User: How can a small helical binder grip a site that mixes arginines and polar loops with only a few hydrophobic side chains? The target is an NADH:FAD oxidoreductase from Hyphomicrobiales, and the binder has 82 residues.

Target: MGSGLFRAGMRRLAGGVTIITSLDAEGRRCGITATAVCSLSTDPPSLVACVNRETSIAAVVEQRGVFAVNVLATAQRAVAETFAGRTGHQREDRFSVGDWGIAETGAPVLADAAVSFDCRLAESVTFGTHMILIGRVEATRCADGEAPPLLYGDGAFLTTCLASSPV

Starting binder: SMTPPEEMANILKKNEQLDKALREAKKKIKAAGDDEEKQEAVIKELVEAVKKHDKNDGDKDYFFFLYGHMTQAEIVEAIRNA

Reply: It has to make up for the water it strips from those polar groups. All structures and effects here come from a prediction model, and real binding may differ.

At the start, binder helix 4 supplies Asp61, Tyr62, Phe64, Phe65, Tyr67 and His69 to the interface. On either side, binder Glu7 and Glu74 pair with target Arg86 and Arg11. Each step swaps residues in the reference, meaning the best binder so far.

User: What does Gly68→Ile do?

Reply: It is expected to reduce affinity sharply. Gly68, in helix 4, only grazes target Arg7, and isoleucine adds just a faint touch on His130. Meanwhile binder Lys60 loses its salt bridge to target Glu54, and binder Phe64 leaves Asn52 and Glu54. A branched, nonpolar side chain seems to fit this polar spot poorly. The starting binder remains the reference.

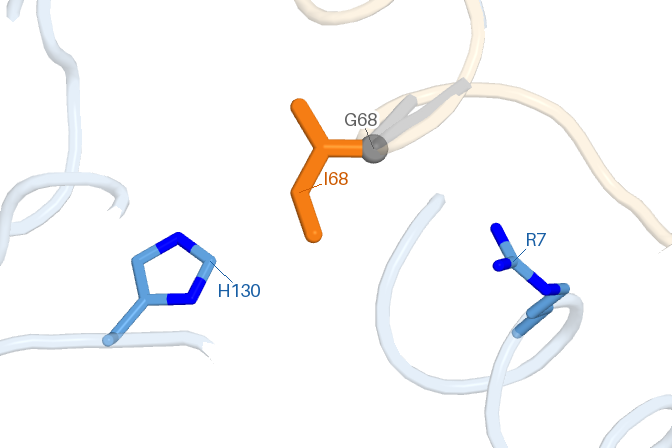
Gly68→Ile near target Arg7 and His130, with the old side chain gray, the new one orange and target residues blue. Here and below, any dashes link polar atoms that lie close in one sampled model; the discussion ignores those that don't recur across predictions.

User: What about Pro4→Phe, Asp61→Arg, Tyr62→Arg and His69→Asp together?

Reply: Predicted affinity is far lower, and the set is dropped. The model cannot place this binder reliably, so only the old contacts offer clues. Pro4 brushes target Gly155, Asp61 pairs with Arg94, Tyr62 lies along Ala84 to Arg86, and His69 hydrogen-bonds to Thr35. New arginines facing the target's own could be repelled, but no swap can be singled out.

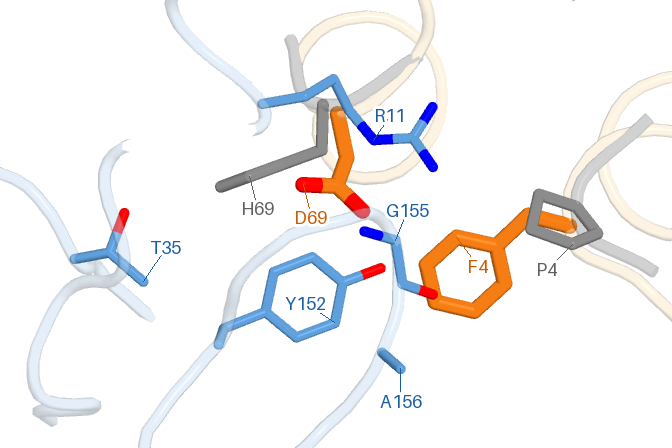
His69→Asp and Pro4→Phe laid onto the reference pose, near target Thr35, Tyr152 and Gly155.

User: And Glu40→Leu, Phe64→Trp, Phe65→Ile and Gly68→Ser?

Reply: These are predicted to be very harmful, leaving no trustworthy pose, and the reference stands. Leucine cannot keep Glu40's hydrogen bond to target Ser3. Phe64 rests on target Asn52 and Glu54, and Phe65 on Ala84 and Tyr152, so reshaping both may spoil the fit. Serine's share is unknown.

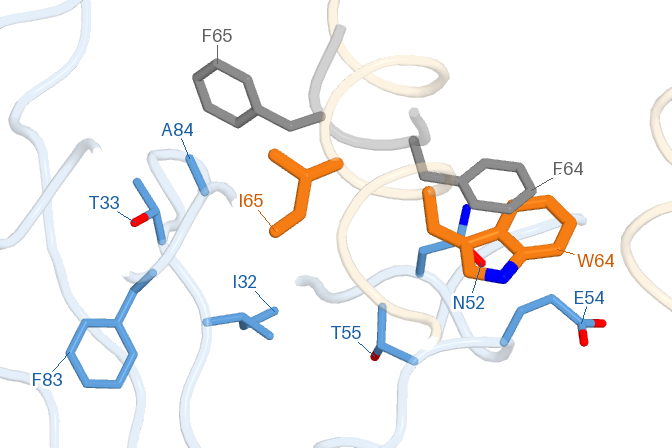
Phe65→Ile and Phe64→Trp near target Ile32, Asn52, Glu54 and Ala84.

User: How do Glu40→Tyr, Asn56→His, Gly58→Tyr and Ile75→Glu fare?

Reply: They are expected to hurt badly and are discarded. Again the binding position is uncertain. In the reference, Glu40 and Asn56 hydrogen-bond to target Ser3 and Gln90, and Ile75 skims Arg7. Gly58 sits by the target's Gly85 and Gln90, where a tyrosine ring may lack room.

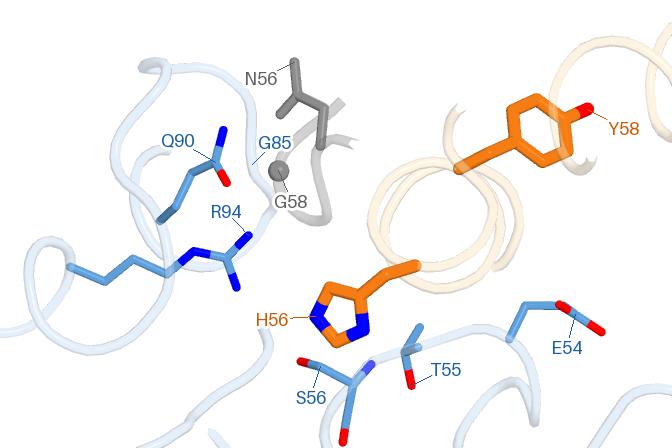
Gly58→Tyr and Asn56→His laid onto the reference pose, near target Gly85, Gln90 and Arg94.

User: What happens with Gly58→Ala?

Reply: This swap is predicted to be helpful, and it gives the new reference. Glycine, early in helix 4, makes only glancing contact. Alanine nestles against target Gly85 and Gly88 and gains a backbone hydrogen bond with Gln90. Its methyl probably fills a shallow hollow, and alanine also favors helices more than glycine does.

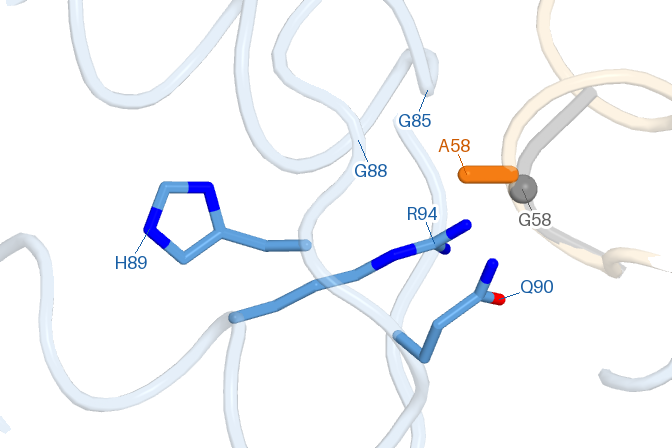
Gly58→Ala beside target Gly85, Gly88 and Gln90.

User: What of Lys51→Arg, Ala58→Gly, Tyr62→Phe and Phe64→Tyr?

Reply: Predicted affinity is lower, so the Ala58 binder stays. Arg51 and Tyr64 keep their predecessors' contacts, but Gly58 gives up what alanine gained. Phe62 loses the hydrogen bond to target Arg86 and the packing on Ala84, while keeping its backbone bond there. Binder Lys60 also parts from target Glu54. The previous step suggests that glycine accounts for some of the loss.

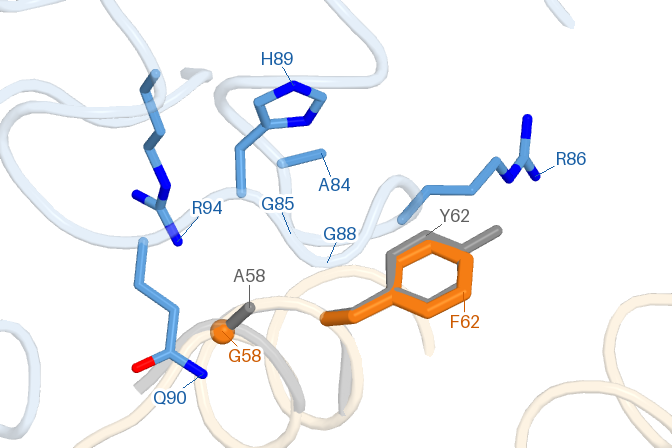
Tyr62→Phe and Ala58→Gly near target Ala84, Gly85, Arg86, Gly88 and Gln90.

User: What does Met70→Phe do?

Reply: It is expected to hurt a great deal and is not kept. This residue, in the loop after helix 4, holds target Arg7 through a backbone hydrogen bond both before and after. Binder His69 even gains a backbone bond with target Arg11. The contacts do not explain the loss.

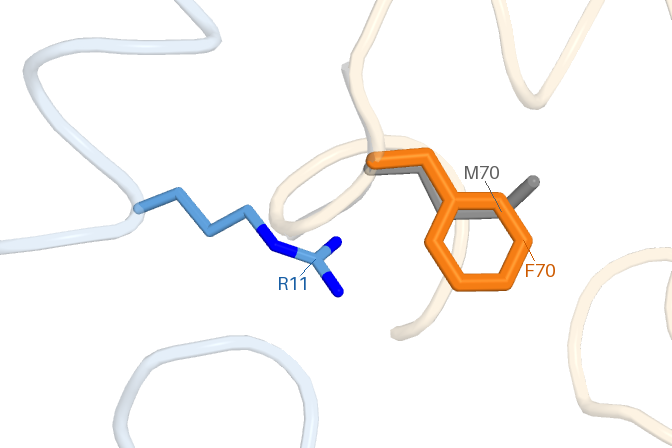
Met70→Phe near target Arg11.

User: And Asn56→Thr, Ala58→Tyr, Phe65→Val and Tyr67→Phe?

Reply: The combination is expected to reduce affinity greatly, and the reference is unchanged. The binder shifts, with Tyr58 leaving the glycine loop for target Asp24, Ser56 and Arg91. Thr56 makes no lasting contact, Val65 trades target Tyr152 for Ile32, and Phe67 loses the side-chain hydrogen bond to Arg7.

Binder Asp61 moves from target Ile32 and Arg94 to Thr55 and Ser56, and binder Glu7 lets go of Arg86. The bulky ring at 58 could drive the shift, though the other swaps may contribute.

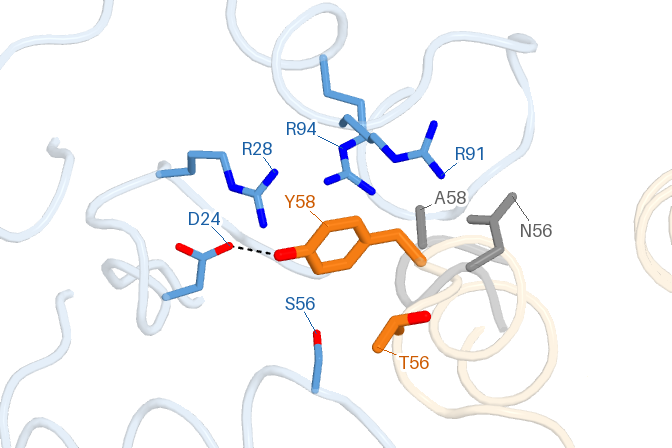
Ala58→Tyr and Asn56→Thr, with the old binder laid onto the new pose, near target Asp24, Ser56 and Arg91.

User: How about Glu40→Ser, Asp61→Gln, Glu74→Asp and Ile75→Met?

Reply: Predicted affinity falls steeply, with no dependable pose, so none is carried forward. Gln61 lacks the charge that pairs with target Arg94, and the shorter Asp74 may struggle to reach Arg11. Both are plausible causes, but they cannot be separated from the swaps near target Ser3 and Arg7.

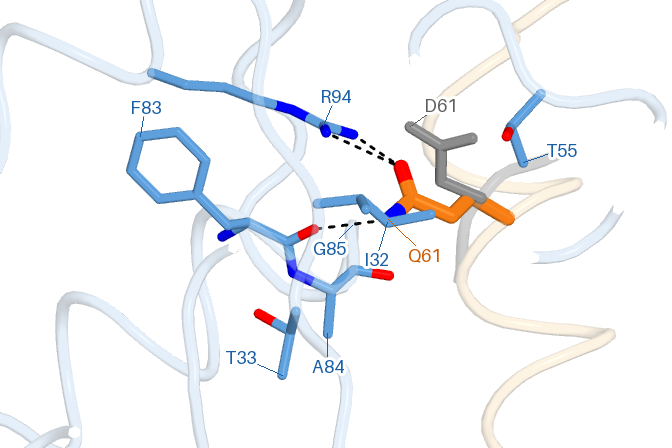
Asp61→Gln near target Ile32, Thr55 and Arg94.

User: What follows from Glu7→Pro, Glu40→Trp, Tyr62→Leu and Tyr67→Arg?

Reply: This set is predicted to be severely harmful and is left behind. The model is unsure where the binder sits. Proline removes the charge facing target Arg86 and may bend helix 1. Leucine takes away the ring beside that same arginine, and Arg67 puts a positive charge where tyrosine holds target Arg7. Any of these could matter, as could Trp40.

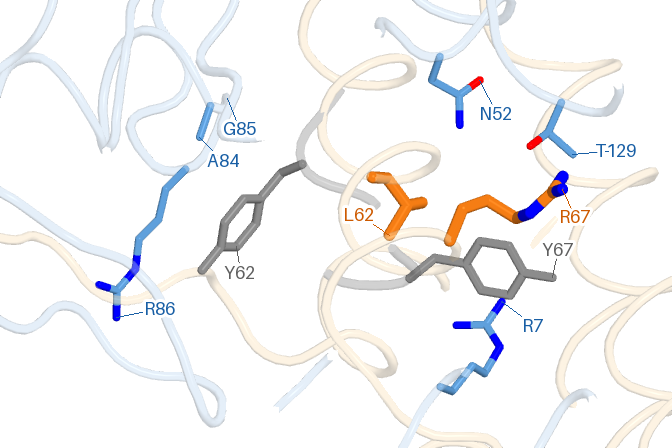
Tyr67→Arg and Tyr62→Leu laid onto the reference pose, near target Arg7, Ala84 and Arg86.

User: What about Glu40→Asn?

Reply: It is predicted to be harmless, with about the same affinity, and the reference keeps Glu40. This helix 3 residue goes from hydrogen-bonding with target Ser3 to scarcely reaching it. The bond therefore seems to add little, perhaps because water substitutes easily.

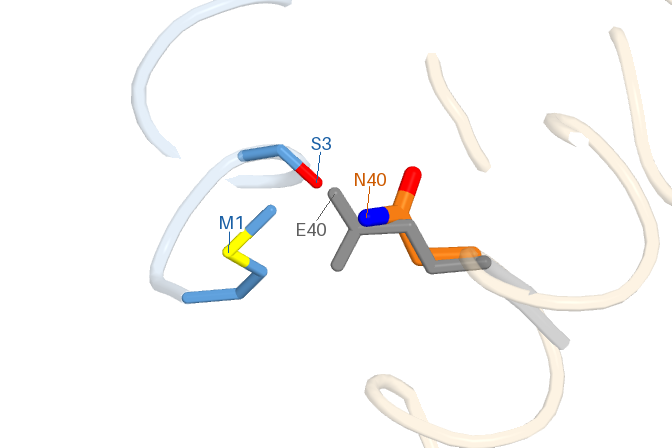
Glu40→Asn near target Met1 and Ser3.

User: And Ala58→Gln?

Reply: Glutamine is expected to reduce affinity, so alanine stays. It leans on target Gln90 and hydrogen-bonds to Arg94, but forfeits the packing on Gly85 and Gly88 and the backbone bond with Gln90. With glycine also below alanine, this spot appears to suit a methyl better than a gap or a long polar arm.

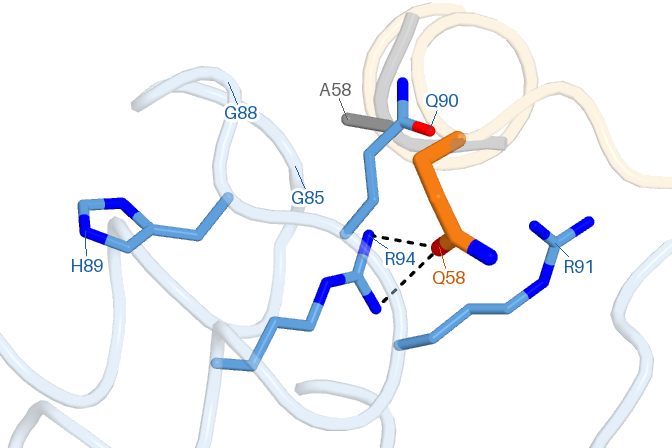
Ala58→Gln among target Gly85, Gly88, Gln90 and Arg94.

User: How do Asn56→Thr, Asp57→Glu, Gln72→Ser and Ile75→Gln fare?

Reply: They are expected to hurt heavily, yield no reliable pose and are set aside. In the current reference, Asn56 and Asp57 only brush the target's Gln90 loop, while Gln72 and Ile75 lightly touch its Arg7 helix. Such faint contacts leave the result unexplained.

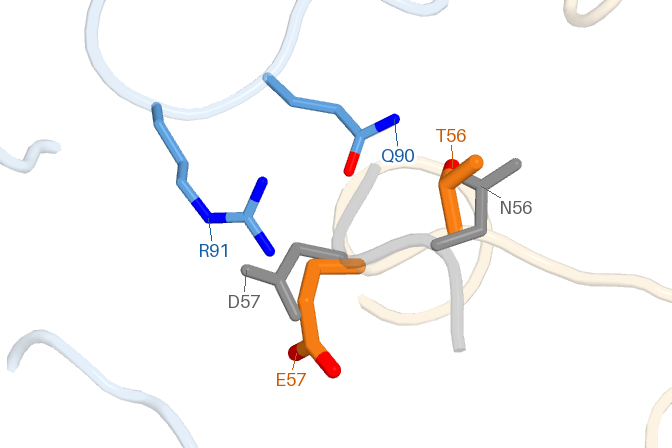
Asn56→Thr and Asp57→Glu near target Gln90 and Arg91.

User: What does Glu74→Lys do?

Reply: Predicted affinity is much lower, and glutamate is retained. Glu74, in helix 5, forms a salt bridge with target Arg11, whereas lysine finds no steady partner. Reversing the charge likely turns attraction into repulsion.

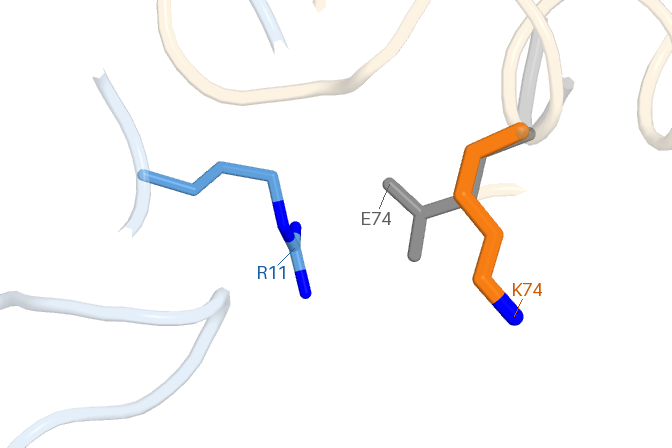
Glu74→Lys near target Arg11.

User: What does Gly68→Asp do?

Reply: It is expected to enhance affinity and joins Ala58 in the new reference. Where glycine only grazes target Arg7, aspartate hydrogen-bonds to Asn52 and His130. The contrast with isoleucine suggests that there is room here for a side chain, provided its shape and polarity match those partners.

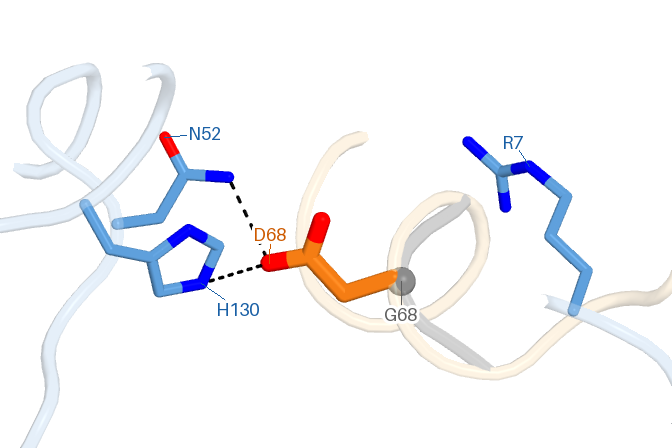
Gly68→Asp among target Arg7, Asn52 and His130.

User: And Pro4→Leu, Asn10→Ala, Leu18→Val and Glu40→Asp?

Reply: Together they are predicted to be helpful, and all are kept. Leu4, in helix 1, settles against target Gly155, which proline hardly reaches. Asp40 preserves the hydrogen bond to Ser3, and positions 10 and 18 have no steady target contact before or after. The added packing is a possible cause, but no swap is tested alone.

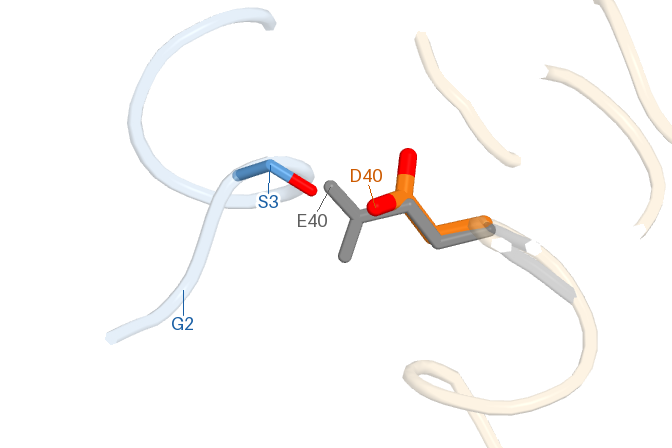
Glu40→Asp near target Gly2 and Ser3.

User: Which design is best overall, and what does this target want?

Reply: That latest reference is best, with a confidently modelled interface and far higher predicted affinity than the start. It carries Pro4→Leu, Asn10→Ala, Leu18→Val, Glu40→Asp, Gly58→Ala and Gly68→Asp.

Final binder: SMTLPEEMAAILKKNEQVDKALREAKKKIKAAGDDEEKQDAVIKELVEAVKKHDKNDADKDYFFFLYDHMTQAEIVEAIRNA

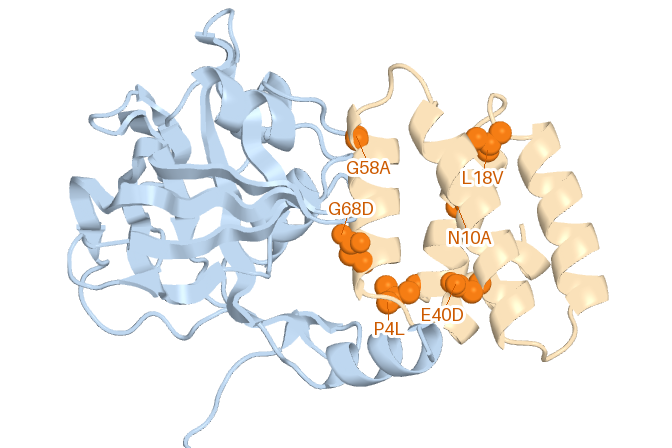
The final complex, with the target pale blue, the binder pale orange and side chains that differ from the start as orange spheres.

The predictions favor an interface centered on binder helix 4. Single swaps support a small alanine at 58 against target Gly85 and Gly88, and an aspartate at 68 for Asn52 and His130. In helix 5, they support an acid at 74 facing Arg11. They also favor methionine over phenylalanine at 70, for unclear reasons, while position 40 tolerates asparagine.

Other preferences rest on contacts and grouped swaps, so they are less certain. Binder Glu7, Asp57 and Asp61 pair with target Arg86, Arg91 and Arg94, and binder Lys60 with target Glu54. The binder's rings cover the middle: Tyr62 along target Ala84 to Arg86, Phe64 on Asn52 and Glu54, Phe65 and His69 on Tyr152, and Tyr67 on Arg7. Binder Leu4 adds packing on target Gly155.

The predictions argue against long or bulky side chains at 58, a branched hydrophobe at 68, a positive charge facing the target's arginines, and replacing several of the central contact residues at once.